# Swapping side chains on a minibinder against a Marinobacter nitroreductase family protein

The surface covered by this binder consists of a largely nonpolar strand, the face of a neighboring helix, and the short segments and loops around them. It belongs to a nitroreductase family protein from Marinobacter. The starting design, an 88-residue minibinder, paired its third strand with the target strand and laid its first helix against the target helix.

Target sequence: MGDQPWLKEAAIVIGVSAKLGEAVRHFESQPPQGERGSRYVYMETGALAQNVHLQSTALGVGCVLVAGFDDAKVKEALRLPSTMEPTALLCIGQRRDI

Starting design: MKIEDMTLKQLKEFAIRIAENHLRAIAGDEDDPLKEKIELEPYPDDEDDEDDDSFAYVLTVEVTNSKGRSITFQIFIKRKGVKNLLLN

Here is the predicted structure of the unmutated complex.
Amino acid sequence: MGDQPWLKEAAIVIGVSAKLGEAVRHFESQPPQGERGSRYVYMETGALAQNVHLQSTALGVGCVLVAGFDDAKVKEALRLPSTMEPTALLCIGQRRDI
Amino acid sequence: MKIEDMTLKQLKEFAIRIAENHLRAIAGDEDDPLKEKIELEPYPDDEDDEDDDSFAYVLTVEVTNSKGRSITFQIFIKRKGVKNLLLN
């Protein structure tokens, strides 16, 4: 993960995580083989992120979705249990000029 | 609003609204009663992080629907984001 500017500048970070391995195993016999569970996890993450973005806009604060991170470093920083994988960060801070 | 003016009550309402919208979208039942659990904790101390970019608090949000489906996420608050959080 390169350092994302919004991660350093944000006042609030929302960490989205999931039991990704469990989801993959749960759906492993269903098409697309090995990929169904992760598809659902990331689609649900995207839906959550959009809700965060919409509510942030309503409050007039800035919100940036960050997914280009080093998973191991994020797990450590967020103190995630070994069964949880980070799926997104939502970095919230002051919105520029409106 | 300015982020520095956000109160703990507003942050909790923000978190609950996110979770409710998510669970109702995936459950398809707008009238499903939801159980909400929200805990504010100090961020675990690393002893050498006292600057404005360090995390000061973690808000853990768990919302569960009547069928046992839940969403859990954490809101990490940096020291620079907390100035008004504890005023009331």

All structures and outcomes here were predicted by computer, and none was measured in an experiment. Each trial applied one or more swaps to the running best, initially the starting design. Target residues are identified as such, and all others belong to the binder.

## Trial 1: M1Q + K78I

M1, in the N-terminal loop, lay against target L59 and shared a backbone hydrogen bond with it. K78, on the third strand, paired with target A11 and hydrogen-bonded to the backbone of target L7, K8 and A10. Replacing both was predicted to be very harmful.

The binder shifted, Q1 only grazed the target, and I78 met target V13 without the old hydrogen bonds. Isoleucine has no amino group to offer the carbonyls at a helix end, a plausible cause, although either swap could have contributed.

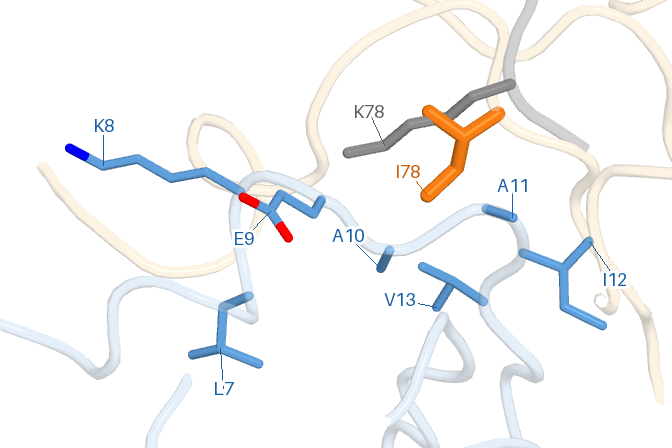
K78I beside target residues L7 to V13, with the old side chain in gray, the new one in orange and the target's residues in blue. Here and below, any dashes link polar atoms that lie close in one sampled model; the text follows the consensus of the predictions, so the two can differ.

## Trial 2: G81L

G81, in the second helix, made only glancing contact with target A11. The calculation favored leucine, and this variant became the running best.

L81 rested against target A11 and I12, while I3 traded target I12 for contacts with target G93 and Q94. Leucine probably covered nonpolar surface that glycine, lacking a side chain, could not reach.

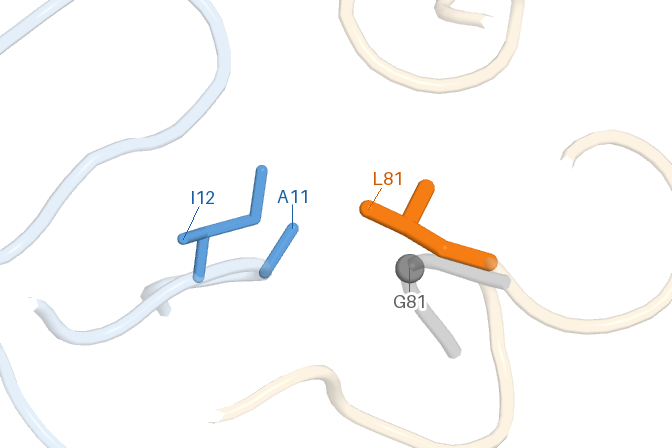
G81L with target A11 and I12.

## Trial 3: R17E + I75M

R17, on the first helix, leaned on target Q55, and I75, on the third strand, touched target I14. The pair was predicted to be harmless but brought no gain, so the running best stood.

E17 nearly lost touch with target Q55, whereas M75 reached both target I12 and I14. Either both swaps were tolerated or a small loss offset a small gain.

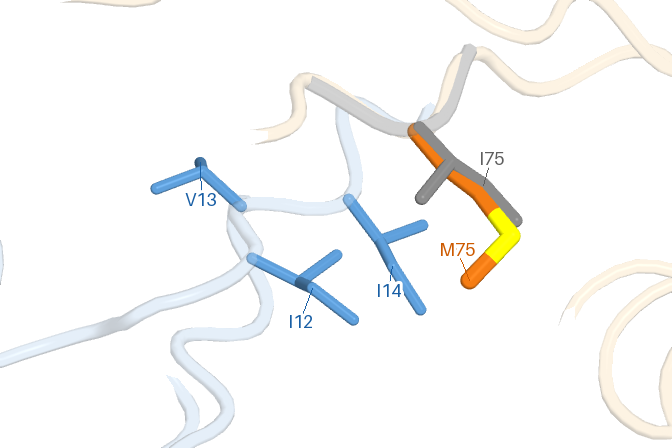
I75M with target I12, V13 and I14.

## Trial 4: F76Y

F76, on the third strand, shared a backbone hydrogen bond with target V13 and sat against target V13 and L78. Tyrosine was neither favored nor disfavored by the calculation and was not kept.

Y76 preserved these contacts and added a hydrogen bond to the backbone of target L78. That bond may merely have repaid the cost of taking the hydroxyl out of water.

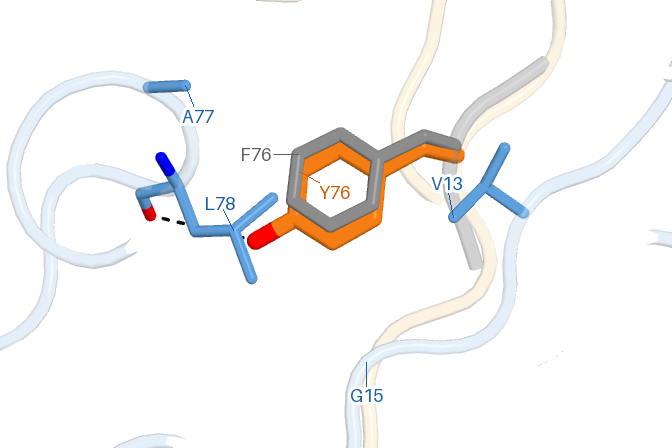
F76Y among target V13, G15, A77 and L78.

## Trial 5: H22A + R69N + F76Y + L81D

H22, on the first helix, contacted target E44 and L48, and R69, on the third strand, formed a salt bridge with target E44. F76 lay against target V13 and L78, and L81 covered target A11 and I12. The calculation strongly disfavored this combination.

A22 touched target A47 and L48, and Y76 kept its strand pairing, but the salt bridge vanished and D81 scarcely reached target A11. Losing a charge pair and placing an acid beside nonpolar residues are likely explanations, though neither was isolated. F76Y, harmless alone, is a weaker suspect.

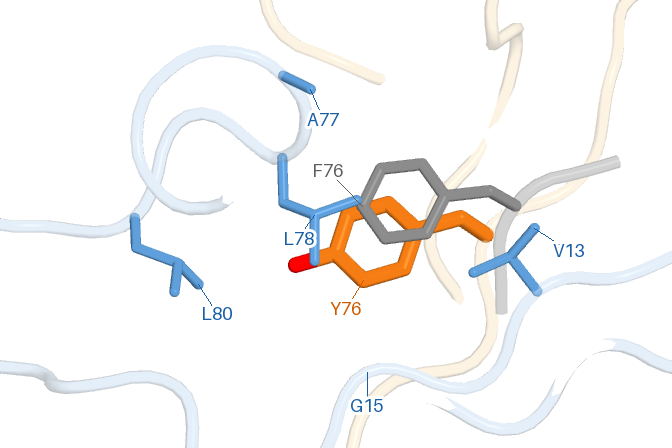
F76Y with target V13, G15, A77, L78 and L80.

## Trial 6: P44R

The loop residue P44 rested against target R79. Arginine was predicted to be harmless, and the running best was unchanged.

R44 kept the contact but brought like charges close, while neighboring Y43 gained contacts with target A77 and R79. These gains may have balanced the repulsion, or water may have screened it.

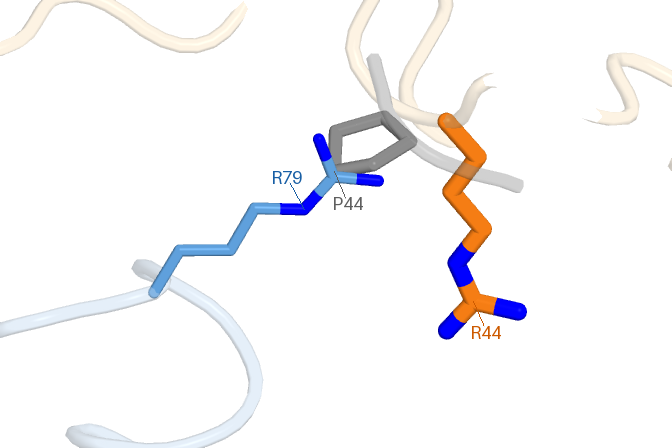
P44R next to target R79.

## Trial 7: F55A + K80A

F55, in a loop, touched target M1 and V13. K80, in the second helix, lay along target A11 and hydrogen-bonded to the backbone of target E9. Shortening both was predicted to be very harmful.

Neither alanine held a lasting contact, and F76 also lost its side-chain contact with target V13. The ring of F55 may support a nonpolar cluster there, but its share of the loss cannot be separated from that of K80.

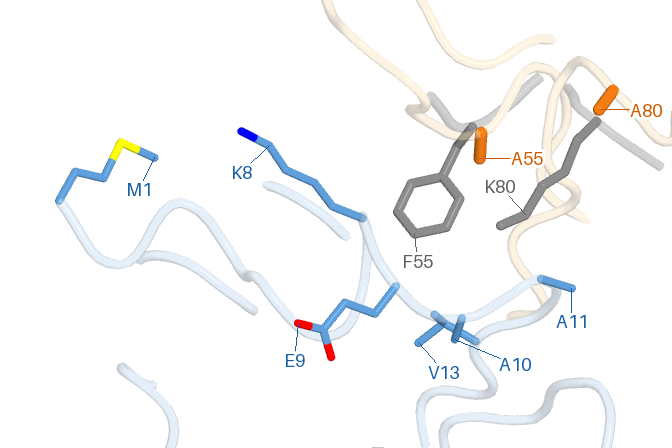
F55A and K80A with target M1, K8, E9, A10, A11 and V13.

## Trial 8: K80E

This time K80, with its contacts to target E9 and A11, was changed alone. Glutamate was disfavored by the calculation.

E80 lost the hydrogen bond and only brushed target A11, and K78 slipped away from target A10. A shorter side chain that brings negative charge near target E9 probably suits this spot poorly.

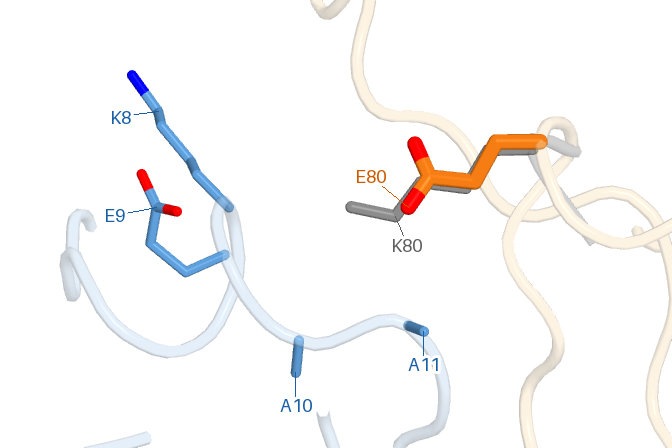
K80E beside target K8, E9, A10 and A11.

## Trial 9: K2R + L11Y

Both original residues were at the margin of contact, K2 in the N-terminal loop near target Q94 and L11 in the first helix near target I12. The calculation strongly disfavored the pair.

R2 remained marginal and Y11 settled against target I12, but M1 lost both its hydrogen bond and its packing with target L59. The bulky ring may have displaced the N terminus, although K2R cannot be excluded. A new contact can come at the expense of others.

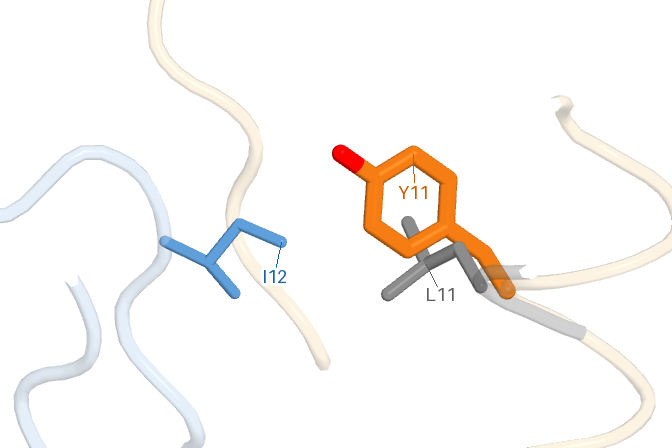
L11Y next to target I12.

## Trial 10: I18A + Q74D

I18, on the first helix, lay against target L48, V52 and Q55, while Q74, on the third strand, paired with the backbone of target G15. The swaps were predicted to be helpful, and both entered the running best.

A18 made a backbone hydrogen bond to target N51, and D74 kept its pairing while adding contact with target L78. F14 gained target I14 and S56 as neighbors and a backbone hydrogen bond to target Q55. A smaller residue at 18 may have let the helix seat better, but the credit belongs to the pair.

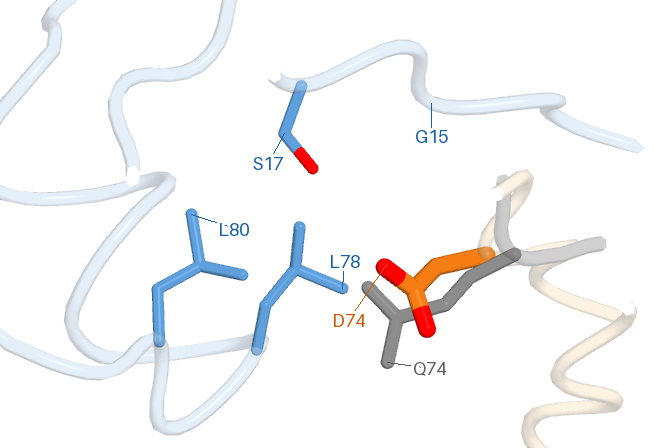
Q74D with target G15, S17, L78 and L80.

## Trial 11: N21D + H22T + Y43F + D52E

On the first helix, N21 had no stable partner, while H22 touched target L48 and hydrogen-bonded to target E44. Among the loop residues, Y43 touched target A77 and D52 made no lasting contact. The calculation favored the set, and all four swaps were carried forward.

T22 fitted against target A47 and L48 and hydrogen-bonded to target N51, and F43 lay against target L78 and R79. Elsewhere, I26 reached target E44 and F55 reached target L78. Since D21 only skimmed target N51 and E52 stayed clear, T22 and F43 seem the likelier contributors, though neither was tested alone.

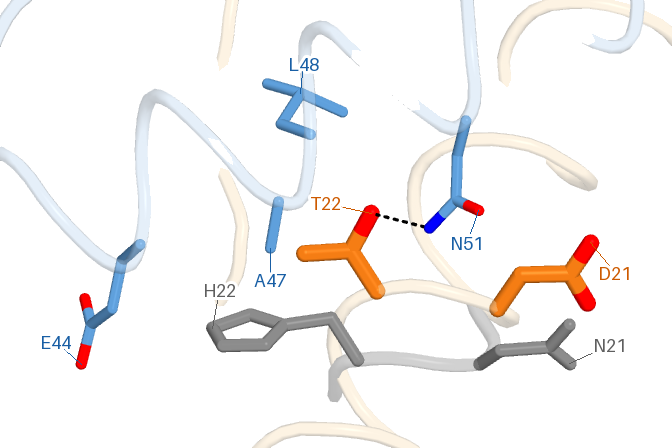
H22T and N21D with target E44, A47, L48 and N51.

## Trial 12: M1R + K2E + L11Q + F73K

M1 held target L59, K2 grazed target Q94, and L11 now rested on target I12. F73, on the third strand, sat among target I14, V16 and L48. These swaps were predicted to be very harmful.

The binder could no longer be placed reliably, so no contacts explain the result. Making three nonpolar contact residues polar or charged is a plausible cause, particularly with lysine facing a hydrophobic patch.

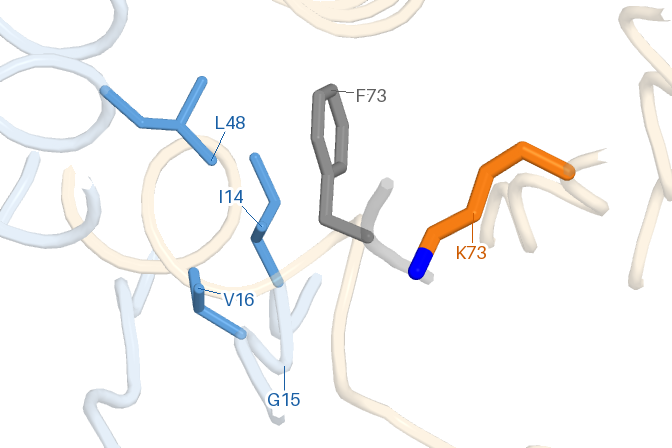
F73K with target I14, G15, V16 and L48, the variant overlaid on the earlier design's pose.

## Trial 13: R69K + F76Y

R69 still formed its salt bridge with target E44, and F76 still contacted target V13 and L78. The pair was predicted to be harmless and was not adopted.

K69 retained the salt bridge, and Y76 retained the pairing and packing. Conserving the positive charge and the aromatic ring was apparently enough.

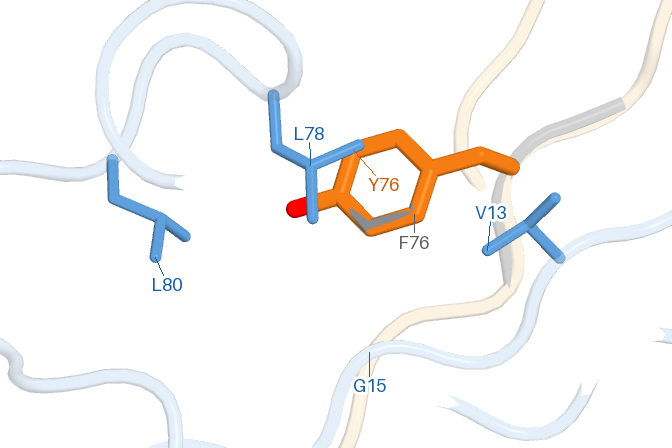
F76Y with target V13, G15, L78 and L80.

## Trial 14: R69L + F76L

The same residues, R69 opposite target E44 and F76 beside target V13 and L78, both became leucine. This variant was disfavored by the calculation.

L69 hardly reached target E44. L76 kept its partners, but F43 and F55 both lost contact with target L78. The cost could reflect the missing salt bridge, a looser aromatic cluster, or both.

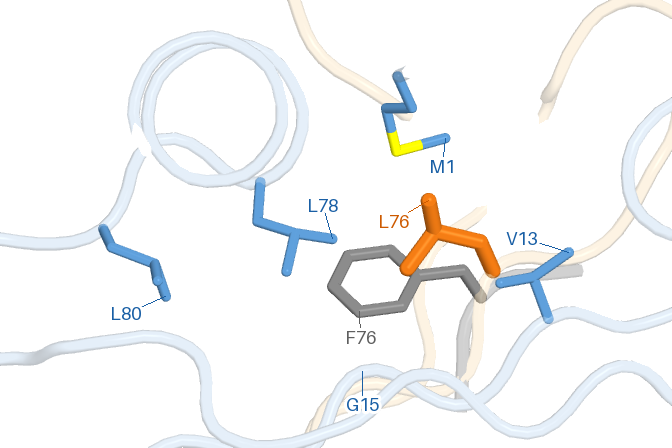
F76L among target M1, V13, G15, L78 and L80.

## Trial 15: T22I + F43Y + I75E + K80N

T22 touched target A47 and L48 and hydrogen-bonded to target N51. F43 contacted target L78 and R79, I75 met target I14, and K80 lay along target A11. The calculation strongly disfavored the combination.

No dependable binding arrangement emerged, leaving no new contacts to interpret. I75E is a reasonable suspect because it sets a charge against nonpolar surface where methionine had been tolerated, but the other swaps may have added to the loss.

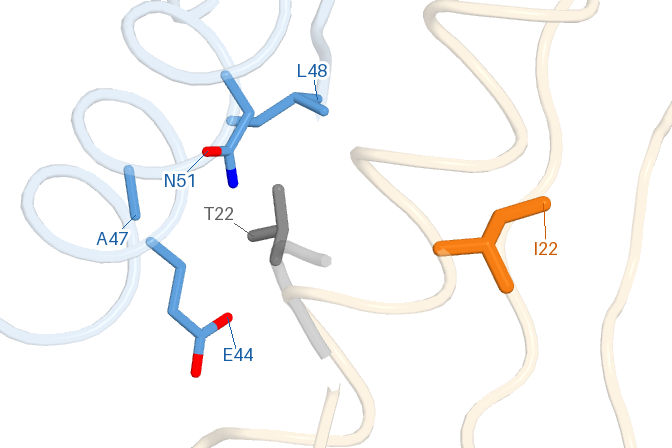
T22I with target E44, A47, L48 and N51, the variant overlaid on the earlier design's pose.

## Trial 16: I77Y

I77, on the third strand, made only faint contact with target A11. Tyrosine was predicted to be harmful.

Y77 merely brushed target A11 and I12, while I3 lost its packing against target Q94 and K80 lost target A11. The larger ring probably disturbed its neighbors without gaining a useful contact of its own.

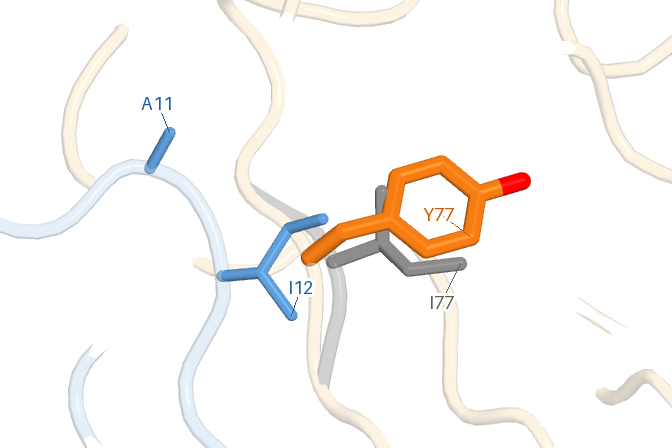
I77Y beside target A11 and I12.

## The design with I18A + N21D + H22T + Y43F + D52E + Q74D + G81L

The best design overall came from trial 11 and included the swaps from trials 2 and 10. The calculation strongly favored it over the start, and its interface was predicted with confidence.

Final sequence: MKIEDMTLKQLKEFAIRAAEDTLRAIAGDEDDPLKEKIELEPFPDDEDDEDEDSFAYVLTVEVTNSKGRSITFDIFIKRKLVKNLLLN

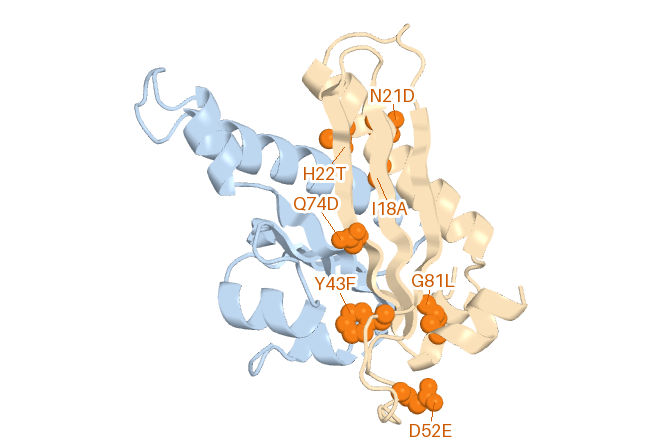
The whole final complex, with the target in pale blue, the binder in pale orange and the side chains that differ from the start as orange spheres.

## What this target wants from a binder

The predictions favor a strand whose positions 74, 76 and 78 pair with the backbone of target G15, V13 and A11, flanked by nonpolar side chains. F73 and isoleucine or methionine at 75 cover target I14, while F43, F55 and phenylalanine or tyrosine at 76 gather around target L78. Leucine at 81, over target A11 and I12, was the only gain traced to a single swap.

Along the target helix, the favored design has M1 and F14 against target L59, a small residue at 18, and threonine at 22 bonding to target N51. At the edges, the predictions favor arginine or lysine at 69 opposite target E44, and lysines at 78 and 80 near the start of the target strand. Most of these preferences rest on combined swaps and remain tentative.

The calculation disfavored an acid at 80 and tyrosine at 77. It also disfavored combinations that put charges at 73, 75 or 81, removed the ring at 55 or 76, placed tyrosine at 11, or replaced M1 or K78. Added contacts alone did not ensure a better prediction, so each swap is best judged together with what its neighbors gain and lose.